Interviewer: The target is a BolA family transcriptional regulator from Bdellovibrionales: MTARELRIREIIEGSLHPTLLEIENESHMHSGPGSETHFKVLVVAPAFEGKSRIDRQRMVNDLLKNEMQTGLHALTQRALTPQEFENQKDALNFISPECRGGSKR

The starting antibody Fv, with VH and VL each numbered sequentially, is: VH: QITLKESGPTLVKPTQTLTLTCTVSGFSLTSYAVHWIRQPPGKALEWLGVILRRGFTHYNAAFMSRLTITKDNSKNQVVLTMNNMDPVDTATYYCARSEFLEFYFTYWGQGTLVTVSS VL: DIQMTQSPSSLSASVGDRVTITCKASQDISNELAWYQQKPGKAPKLLIYDASTRHTGVPDRFSGSGYGTDFTFTISSLQPEDIATYFCQQYSSAPFTFGQGTKLEIK

A model of the two together, with the target as the first chain:
């Protein structure tokens, strides 16, 4: 697990208090240098209740602004309320847990 | 004054479970991550794992099957549990604090030597 | 895992000498490297982080440089209290890994 993944987790967990946070490093799927450049996140948090999809994107982007300035080139995100997650969880493409080593909450 | 102090048994028999407690002072466990790091006699330091502010844990894959890190924020305690101890696990065990979003270690406990032998 | 290889494994020098220790990472870690001093029976003490930034209270004679895979730690004028083992550590990827150390002795 890269240090950027740990930083993203610290930032998002500390600010949004998600019920679920999945982070996938997609940097290997892109030509070019760097192992910490392309990430996909699934964030499930009550803080998204009453927020538009655009507003949720802005909330997450604002939290990760310093990471984007220091080498995070692309962030793909899915931002859901807990109820939206429960309604959709069987149809979602989740980030595989076996790529994360011994991480747990 | 920021301090960390490791406590627990200094002698453990093979196959037994080691439990070490890191007691912290001068900062809140809700604000900083705490790591466990060990040093076998005469050898390099080995990072074991971390517990983040909100309780997320990440472990060195080499120890993941037998390692658990927990904490009690109200008691200022971080607890290392390592199952199935072996003589090769003989080492000085440290807890250490990193700064927020940093993963180098600014504050260290004094360490506790754990010997694993029959 | 990222392996950190230090050179030399031991070093003997006189007071006032310039001492140089190197660390090589098995892959690019950008500047995410720290240097520690450890005296016998004591915990490590942070000296340098981000390859070249001195930690607060660390004397000016300690410095670091490098980027990518090749890193250098220097003591510009060795003092008697600098007898210790020195370690590098990468924090680019977990598990965070340490060099095997360089034992520094005074002649």
């Amino acid at each position: 697990m890269t240090a950027r993944e740990l930083r993203i987790r610290e930032i998002i967990e500390g600010s949004l208090h998600p019920t679920l946070l999945e982070i996938e490093n997609e940097s290997h799927m892109h030509s070019g240098p760097g192992s910490e450049t392309h990430f996909k996140v699934l964030v499930v948090a009550p803080a998204f209740e009453g927020k538009s999809r655009i507003d949720r994107q802005r909330m997450v982007n604002d939290l990760l602004k310093n990471e984007m300035q220091t080498g995070l080139h692309a962030l793909t995100q899915r931002a859901l309320t807990p109820q939206e997650f429960e309604n959709q969880k069987d149809a979602l493409n989740f980030i595989s847990p076996e790529c994360r080593g011994g991480s747990k909450r | 004054q920021i301090t960390l102090k490791e406590s627990g048994p200094t002698l453990v028999k093979p196959t037994q479970t080691l439990t070490l407690t890191c007691t912290v002072s001068g900062f809140s466990l809700t604000s900083y991550a705490v790591h466990w790091i060990r040093q076998p006699p005469g050898k390099a330091l080995e990072w074991l794992g971390v517990i983040l502010r909100r309780g997320f844990t990440h472990y060195n894959a080499a120890f993941m099957s037998r390692l658990t890190i927990t904490k009690d924020n109200s008691k200022n305690q971080v607890v290392l549990t390592m199952n199935n101890m072996d003589p090769v696990d003989t080492a000085t065990y440290y807890c250490a604090r990193s700064e927020f979003l940093e993963f180098y270690f600014t504050y260290w406990g004094q360490g506790t030597l754990v010997t694993v032998s029959s | 895992d990222i392996q950190m290889t230090q050179s030399p494994s031991s070093l003997s020098a006189s007071v006032g000498d310039r001492v140089t220790i190197t660390c090589k990472a098995s892959q690019d870690i950008s500047n995410e490297l720290a240097w520690y001093q450890q005296k016998p029976g004591k915990a490590p003490k942070l000296l340098i982080y981000d390859a070249s930034t001195r930690h607060t209270g660390v004397p000016d004679r300690f410095s670091g440089s490098g980027y990518g895979t090749d890193f250098t730690f220097t003591i510009s004028s060795l003092q008697p209290e600098d007898i210790a083992t020195y370690f590098c550590q990468q924090y680019s990827s977990a598990p965070f890994t340490f060099g095997q150390g360089t034992k520094l002795e005074i002649k």

Designer: All structures and binding changes here are computed predictions, unconfirmed by measurement.

Interviewer: Do VH Leu52Gly and Arg54Asn, in CDR-H2, weaken or strengthen binding?

Designer: They greatly weaken predicted binding, so the start remains the parent, the design we build on. Leu52 rests against target Arg9 and Glu10, while Arg54 touches target Glu13 and hydrogen-bonds to His17. The variant has no reliable pose, but both shorter residues probably sacrifice contact.

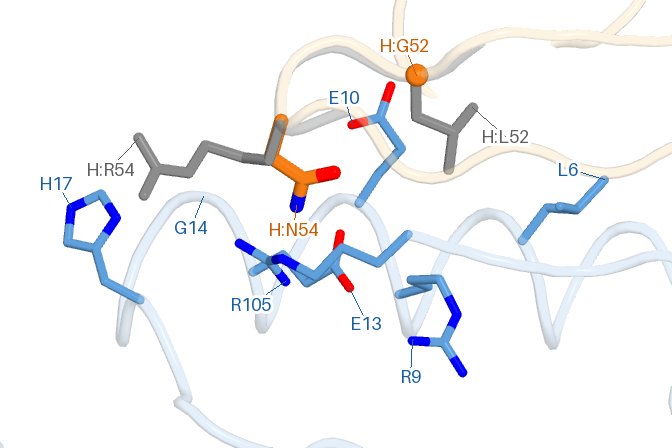
VH Leu52Gly and Arg54Asn overlaid on the parent's pose, with old side chains gray, new ones orange, and target residues including Arg9, Glu10 and His17 blue. The close-ups each come from a single predicted structure, whose polar contacts are dashed; the discussion ignores those that don't recur across predictions.

Interviewer: Do VH Thr57His and Tyr59Glu favour binding or disfavour it?

Designer: Neither, the prediction suggests, and the parent stays. Thr57 hydrogen-bonds to the backbone of target Lys104, and Tyr59 leans on that residue. Neither replacement keeps a stable contact, so this hold on the target's tail may be dispensable.

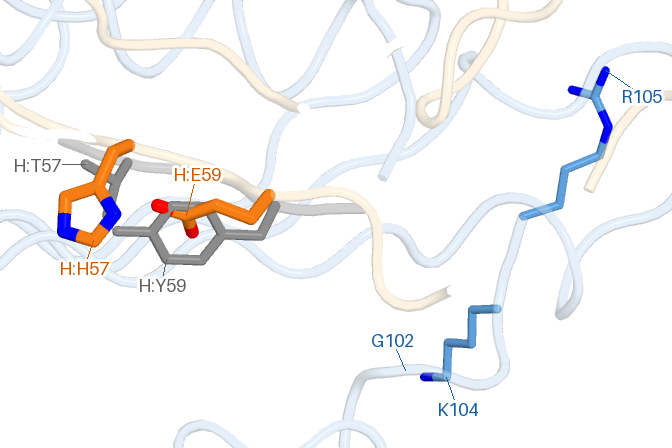
VH Thr57His and Tyr59Glu beside target Gly102, Lys104 and Arg105.

Interviewer: Would I regret ordering VH Arg53Lys with His58Leu?

Designer: Probably; predicted binding gets far worse. Arg53 forms a salt bridge and a hydrogen bond with target Glu10, and His58 hydrogen-bonds to target Ser103. The new contacts are uncertain, but lysine may miss arginine's geometry, and leucine's side chain cannot hydrogen-bond.

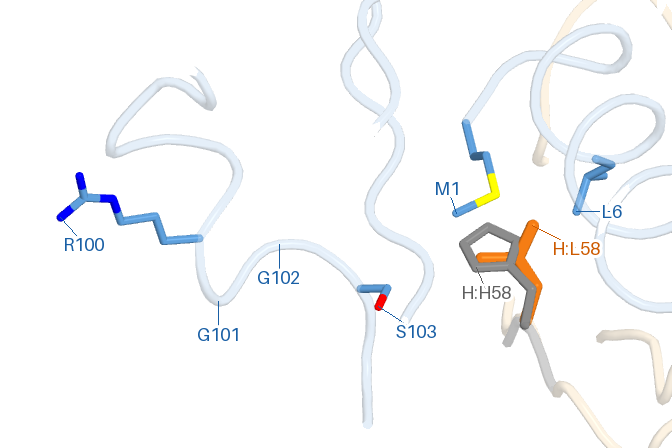
VH His58Leu near target Met1, Gly102 and Ser103.

Interviewer: After VH Leu101Ser and VL Phe96Asn, does binding go down?

Designer: Yes, sharply in the model, with no dependable pose. In CDR-H3, Leu101 lies against target Arg7, Glu10 and Ile11; in CDR-L3, Phe96 covers target Leu6. Smaller polar residues presumably leave this helix poorly packed.

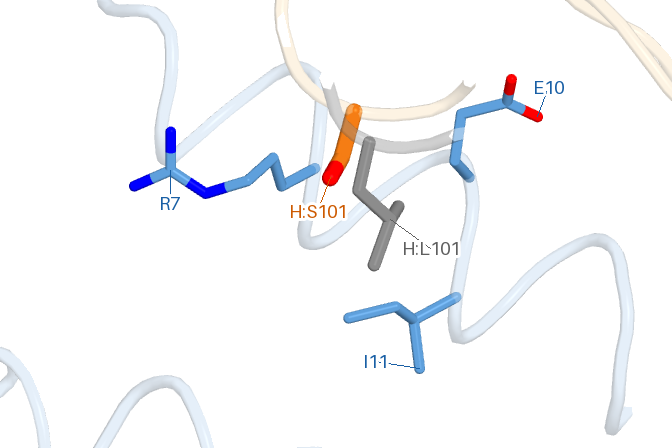
VH Leu101Ser overlaid on the parent's pose, with target Arg7, Glu10 and Ile11.

Interviewer: Do VH Thr57Ser and VL Tyr91Arg cost us anything?

Designer: Yes, much of the predicted binding, and the pose becomes uncertain. Serine could in principle keep Thr57's bonds to target Lys104. Tyr91 only grazes target Ala3, so the parent's contacts don't explain this loss.

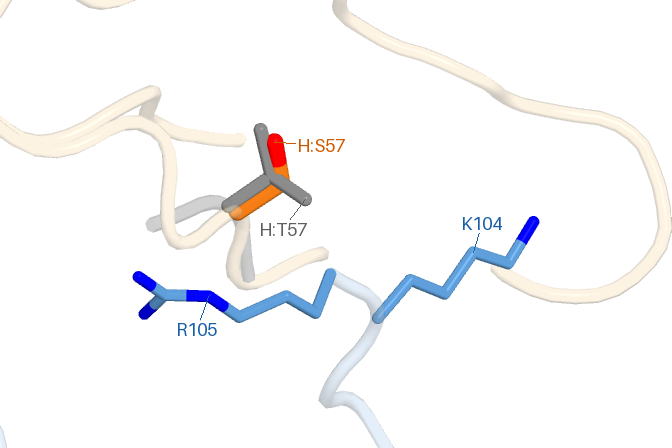
VH Thr57Ser beside target Lys104 and Arg105.

Interviewer: Does VH Thr57His with Leu101Tyr weaken or strengthen binding?

Designer: It weakens computed binding severely, leaving no trustworthy pose. Thr57His is tolerated alongside Tyr59Glu, so suspicion falls on Tyr101, which may be too bulky for leucine's place against target Arg7, Glu10 and Ile11.

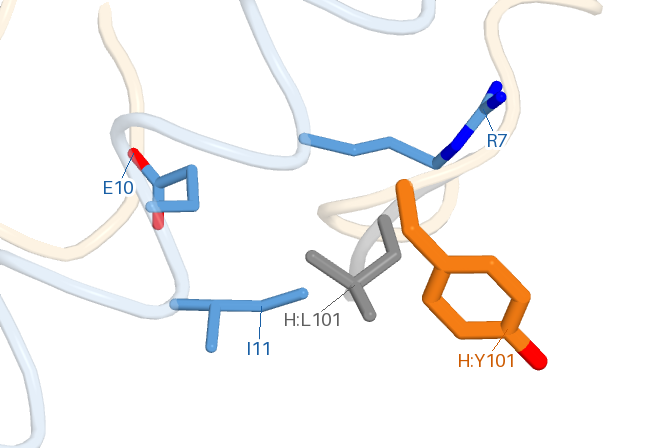
VH Leu101Tyr with target Arg7, Glu10 and Ile11.

Interviewer: Do VH Phe56Gln and Phe103Val favour binding or disfavour it?

Designer: They strongly disfavour it in the model. Phe56 contacts target Met1, Arg9, Ser103 and Arg105, while Phe103 sits on target Ala3, Leu6 and Arg7. The variant cannot be placed confidently, perhaps because it lacks both broad aromatic surfaces.

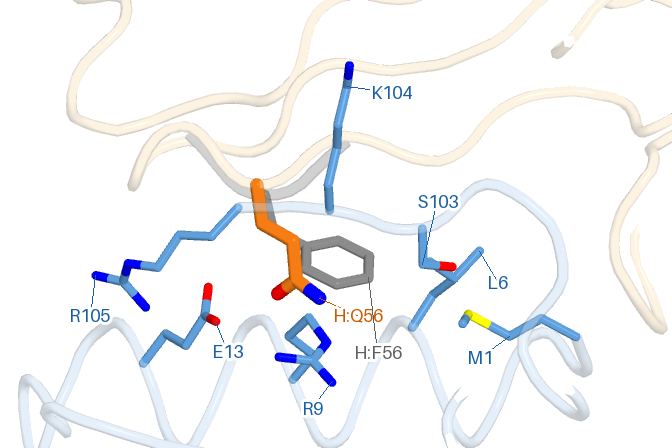
VH Phe56Gln overlaid on the parent's pose, near target Met1, Arg9, Ser103 and Arg105.

Interviewer: Would I regret combining VH Phe56Asn and Tyr59Arg with VL Glu32Thr?

Designer: Probably; expected binding falls steeply, and no clear pose emerges. The trial removes Phe56's ring, Tyr59's ring against target Lys104, and the salt bridge from Glu32 in CDR-L1 to target Arg7. Any of these could contribute.

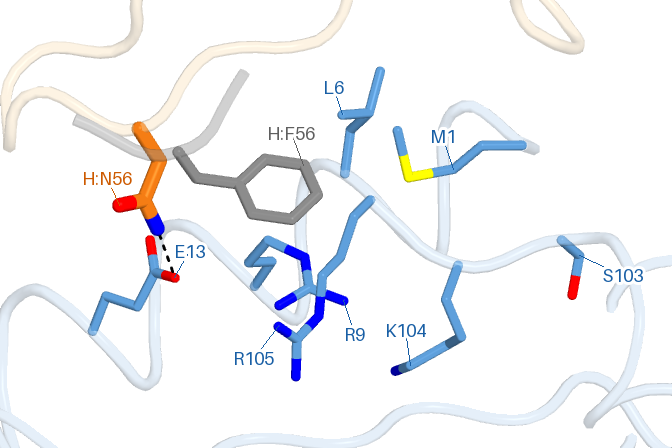
VH Phe56Asn near target Met1, Arg9, Ser103 and Arg105.

Interviewer: Does binding drop after VH His58Gln with VL Tyr91Trp and Ser93Asn?

Designer: Yes, a large drop is predicted. In the parent, His58 hydrogen-bonds to target Ser103, and Ser93 to the backbone of target Met1. Those bonds may suffer, or tryptophan may crowd its neighbours, but there is no reliable pose to tell us.

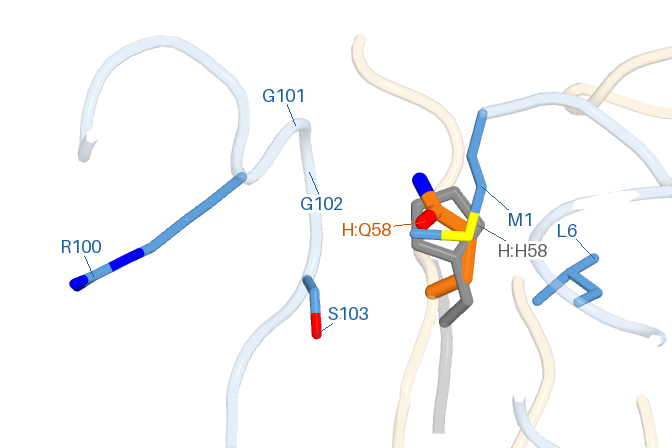
VH His58Gln near target Met1, Gly102 and Ser103.

Interviewer: Do VH Arg54Lys and VL Tyr91His cost us any binding?

Designer: No, predicted binding improves, and this becomes the parent. Lys54 keeps contact with target Glu13 and loses the hydrogen bond to His17, but no longer sits close to target Arg105. Less repulsion between positive charges may help. His91 brushes target Ala3 as tyrosine does, though it could still share the credit.

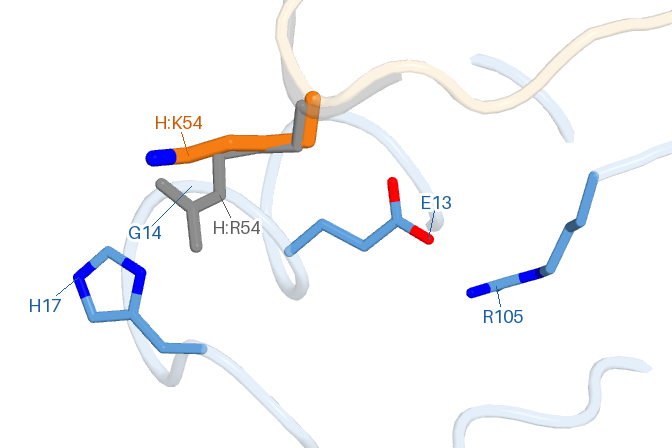
VH Arg54Lys with target Glu13, Gly14, His17 and Arg105.

Interviewer: Do VH Leu52Met, Thr57Asn and Phe103Arg weaken or strengthen binding?

Designer: They weaken modelled binding drastically, so the parent stays. Leu52 and Phe103 pack against the target's first helix, and Thr57 holds its tail. The new pose is unresolved, but arginine plausibly fits badly beside the target's hydrophobic Leu6 and positive Arg7.

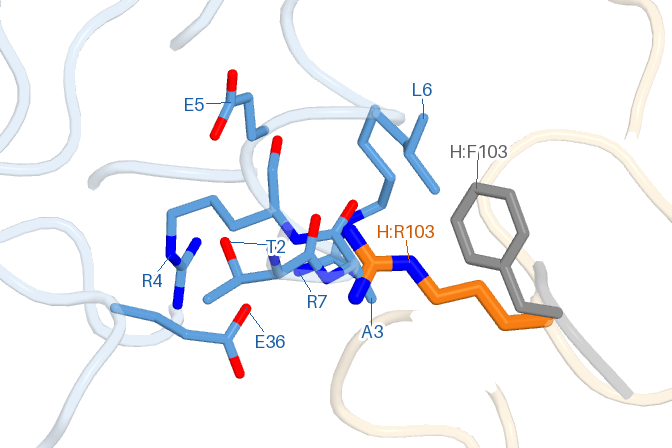
VH Phe103Arg overlaid on the parent's pose, near target Ala3, Leu6 and Arg7.

Interviewer: Do VH Ser31Asp and Phe100Tyr with VL Ser93Arg favour binding or disfavour it?

Designer: They favour it in the prediction, and all three carry forward. Arg93 trades serine's bond to target Met1 for packing against Thr2 and a hydrogen bond to Ser35, so its reach may help. Asp31, in CDR-H1, makes no lasting contact, like serine. Phe100 presses on target Glu10, whereas Tyr100 only skims Glu10 and Ile11. VH Phe56 and Thr57 also release target Ser103 and Lys104, so the contacts explain the gain only partly.

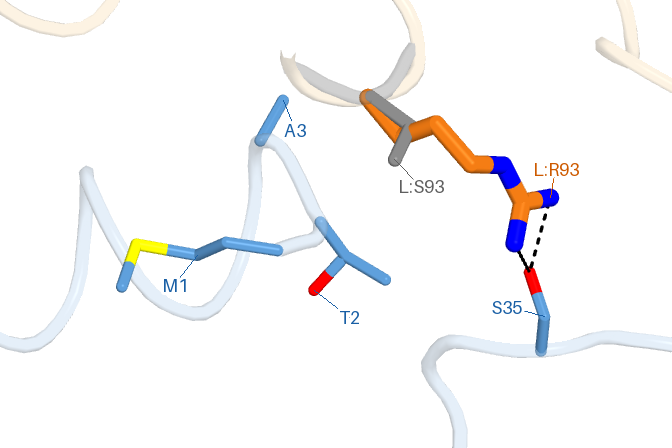
VL Ser93Arg with target Met1, Thr2, Ala3 and Ser35.

Interviewer: Would I regret ordering VH Glu102Thr with VL Asp28Trp?

Designer: No, computed binding improves, making this the parent. Asp28 has no steady partner, but Trp28 lies against target Gly32 and Pro33, a loop surface that probably suits a flat ring. Neither residue at VH 102 holds the target, although removing negative charge could matter. VH Thr57 regains target Lys104, and VH Phe56 regains Ser103 while leaving Met1.

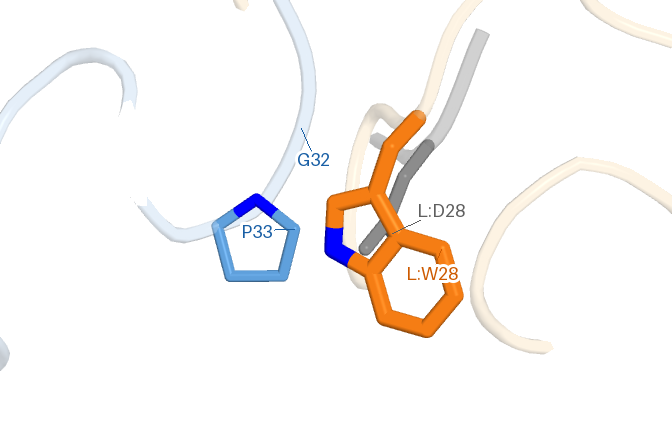
VL Asp28Trp beside target Gly32 and Pro33.

Interviewer: After VH Phe103Tyr and VL Arg93Phe, does binding go down?

Designer: Yes, it is predicted to, so neither is kept. Tyr103 retains phenylalanine's packing and adds hydrogen bonds to target Glu10 and the Arg7 backbone. However, VH Arg53 loses packing and a backbone hydrogen bond with that glutamate, and VH Lys54 leaves target Gly14. Phe93 touches target Thr2 and Ser35 without arginine's hydrogen bond. The losses apparently outweigh the new bonds.

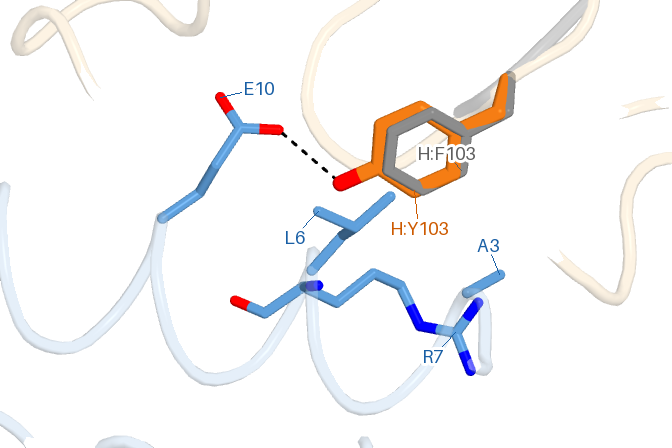
VH Phe103Tyr with target Ala3, Leu6, Arg7 and Glu10.

Interviewer: Do VH Phe56Leu and VL His91Tyr cost us anything?

Designer: Yes, the predicted loss is large, and the parent stands. Leu56 keeps target Arg9 but misses Ser103, while VL 91 still only grazes target Ala3. VH Leu52 loses target Arg9, and VH Arg53 and Thr57 each lose a hydrogen bond. Phenylalanine may help seat all of CDR-H2, though this trial doesn't isolate it.

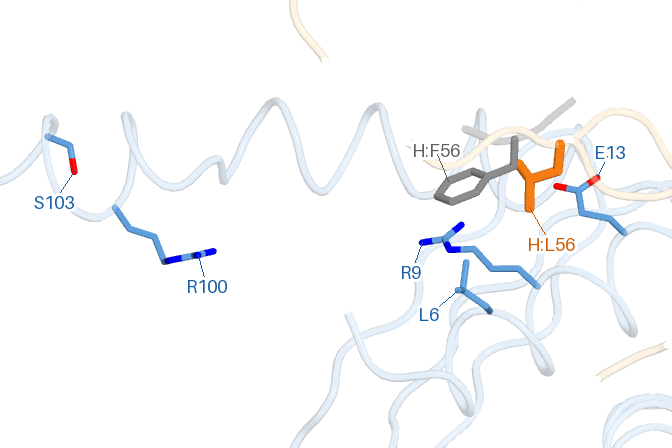
VH Phe56Leu near target Leu6, Arg9 and Ser103.

Interviewer: Do VH Leu101Thr and VL Trp28Asp weaken or strengthen binding?

Designer: They weaken predicted binding greatly, with no convincing pose, and are dropped. Threonine probably covers target Arg7, Glu10 and Ile11 less well than leucine, and aspartate lacks the ring that meets target Gly32 and Pro33.

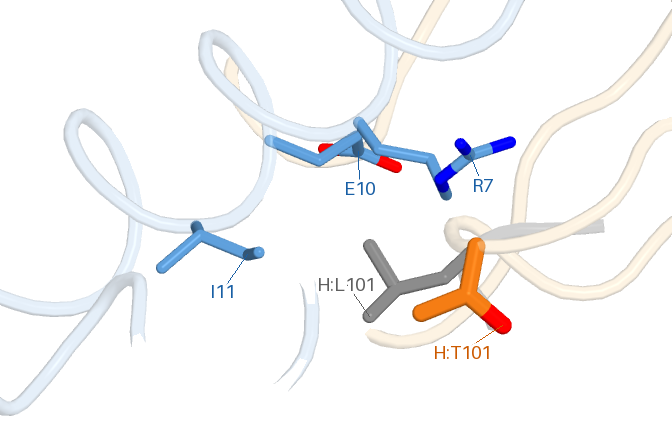
VH Leu101Thr overlaid on the parent's pose, with target Arg7, Glu10 and Ile11.

Interviewer: Which design ranks best overall?

Designer: The one carrying VH Ser31Asp, Arg54Lys, Phe100Tyr and Glu102Thr with VL Asp28Trp, Tyr91His and Ser93Arg. It is predicted to bind far better than the start, with a confidently modelled interface: VH: QITLKESGPTLVKPTQTLTLTCTVSGFSLTDYAVHWIRQPPGKALEWLGVILRKGFTHYNAAFMSRLTITKDNSKNQVVLTMNNMDPVDTATYYCARSEYLTFYFTYWGQGTLVTVSS VL: DIQMTQSPSSLSASVGDRVTITCKASQWISNELAWYQQKPGKAPKLLIYDASTRHTGVPDRFSGSGYGTDFTFTISSLQPEDIATYFCQQHSRAPFTFGQGTKLEIK

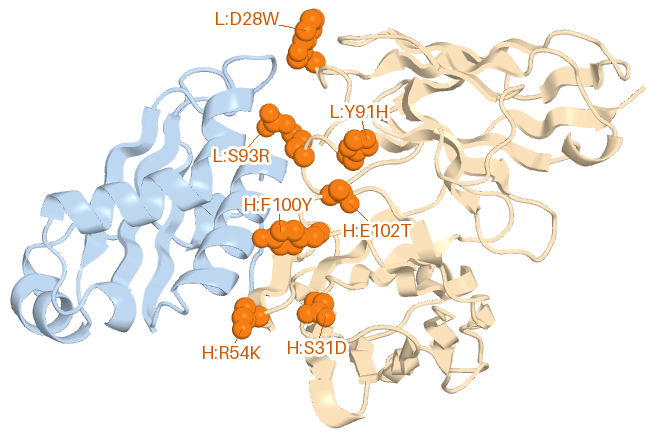
The final complex, with the target pale blue, the binder pale orange and side chains that differ from the start as orange spheres.

Interviewer: What does this target want from a binder?

Designer: The predictions favour hydrophobic packing along its first helix, from VH Leu52, Phe56, Leu101 and Phe103 and VL Phe96. Salt bridges accompany that core, from VH Arg53 to target Glu10 and VL Glu32 to target Arg7. VH His58 hydrogen-bonds to the target's tail, and the backbones of VL Ser92 and Ala94 hold its N-terminus.

Around the edge, they favour lysine at VH 54, histidine at VL 91, a long hydrogen-bond donor at VL 93 and a broad ring at VL 28. Since replacements come in groups, each preference is an inference. The predictions argue against shrinking the hydrophobic core residues or making them polar, enlarging VH Leu101, and adding hydrogen bonds at the expense of existing contacts with target Glu10.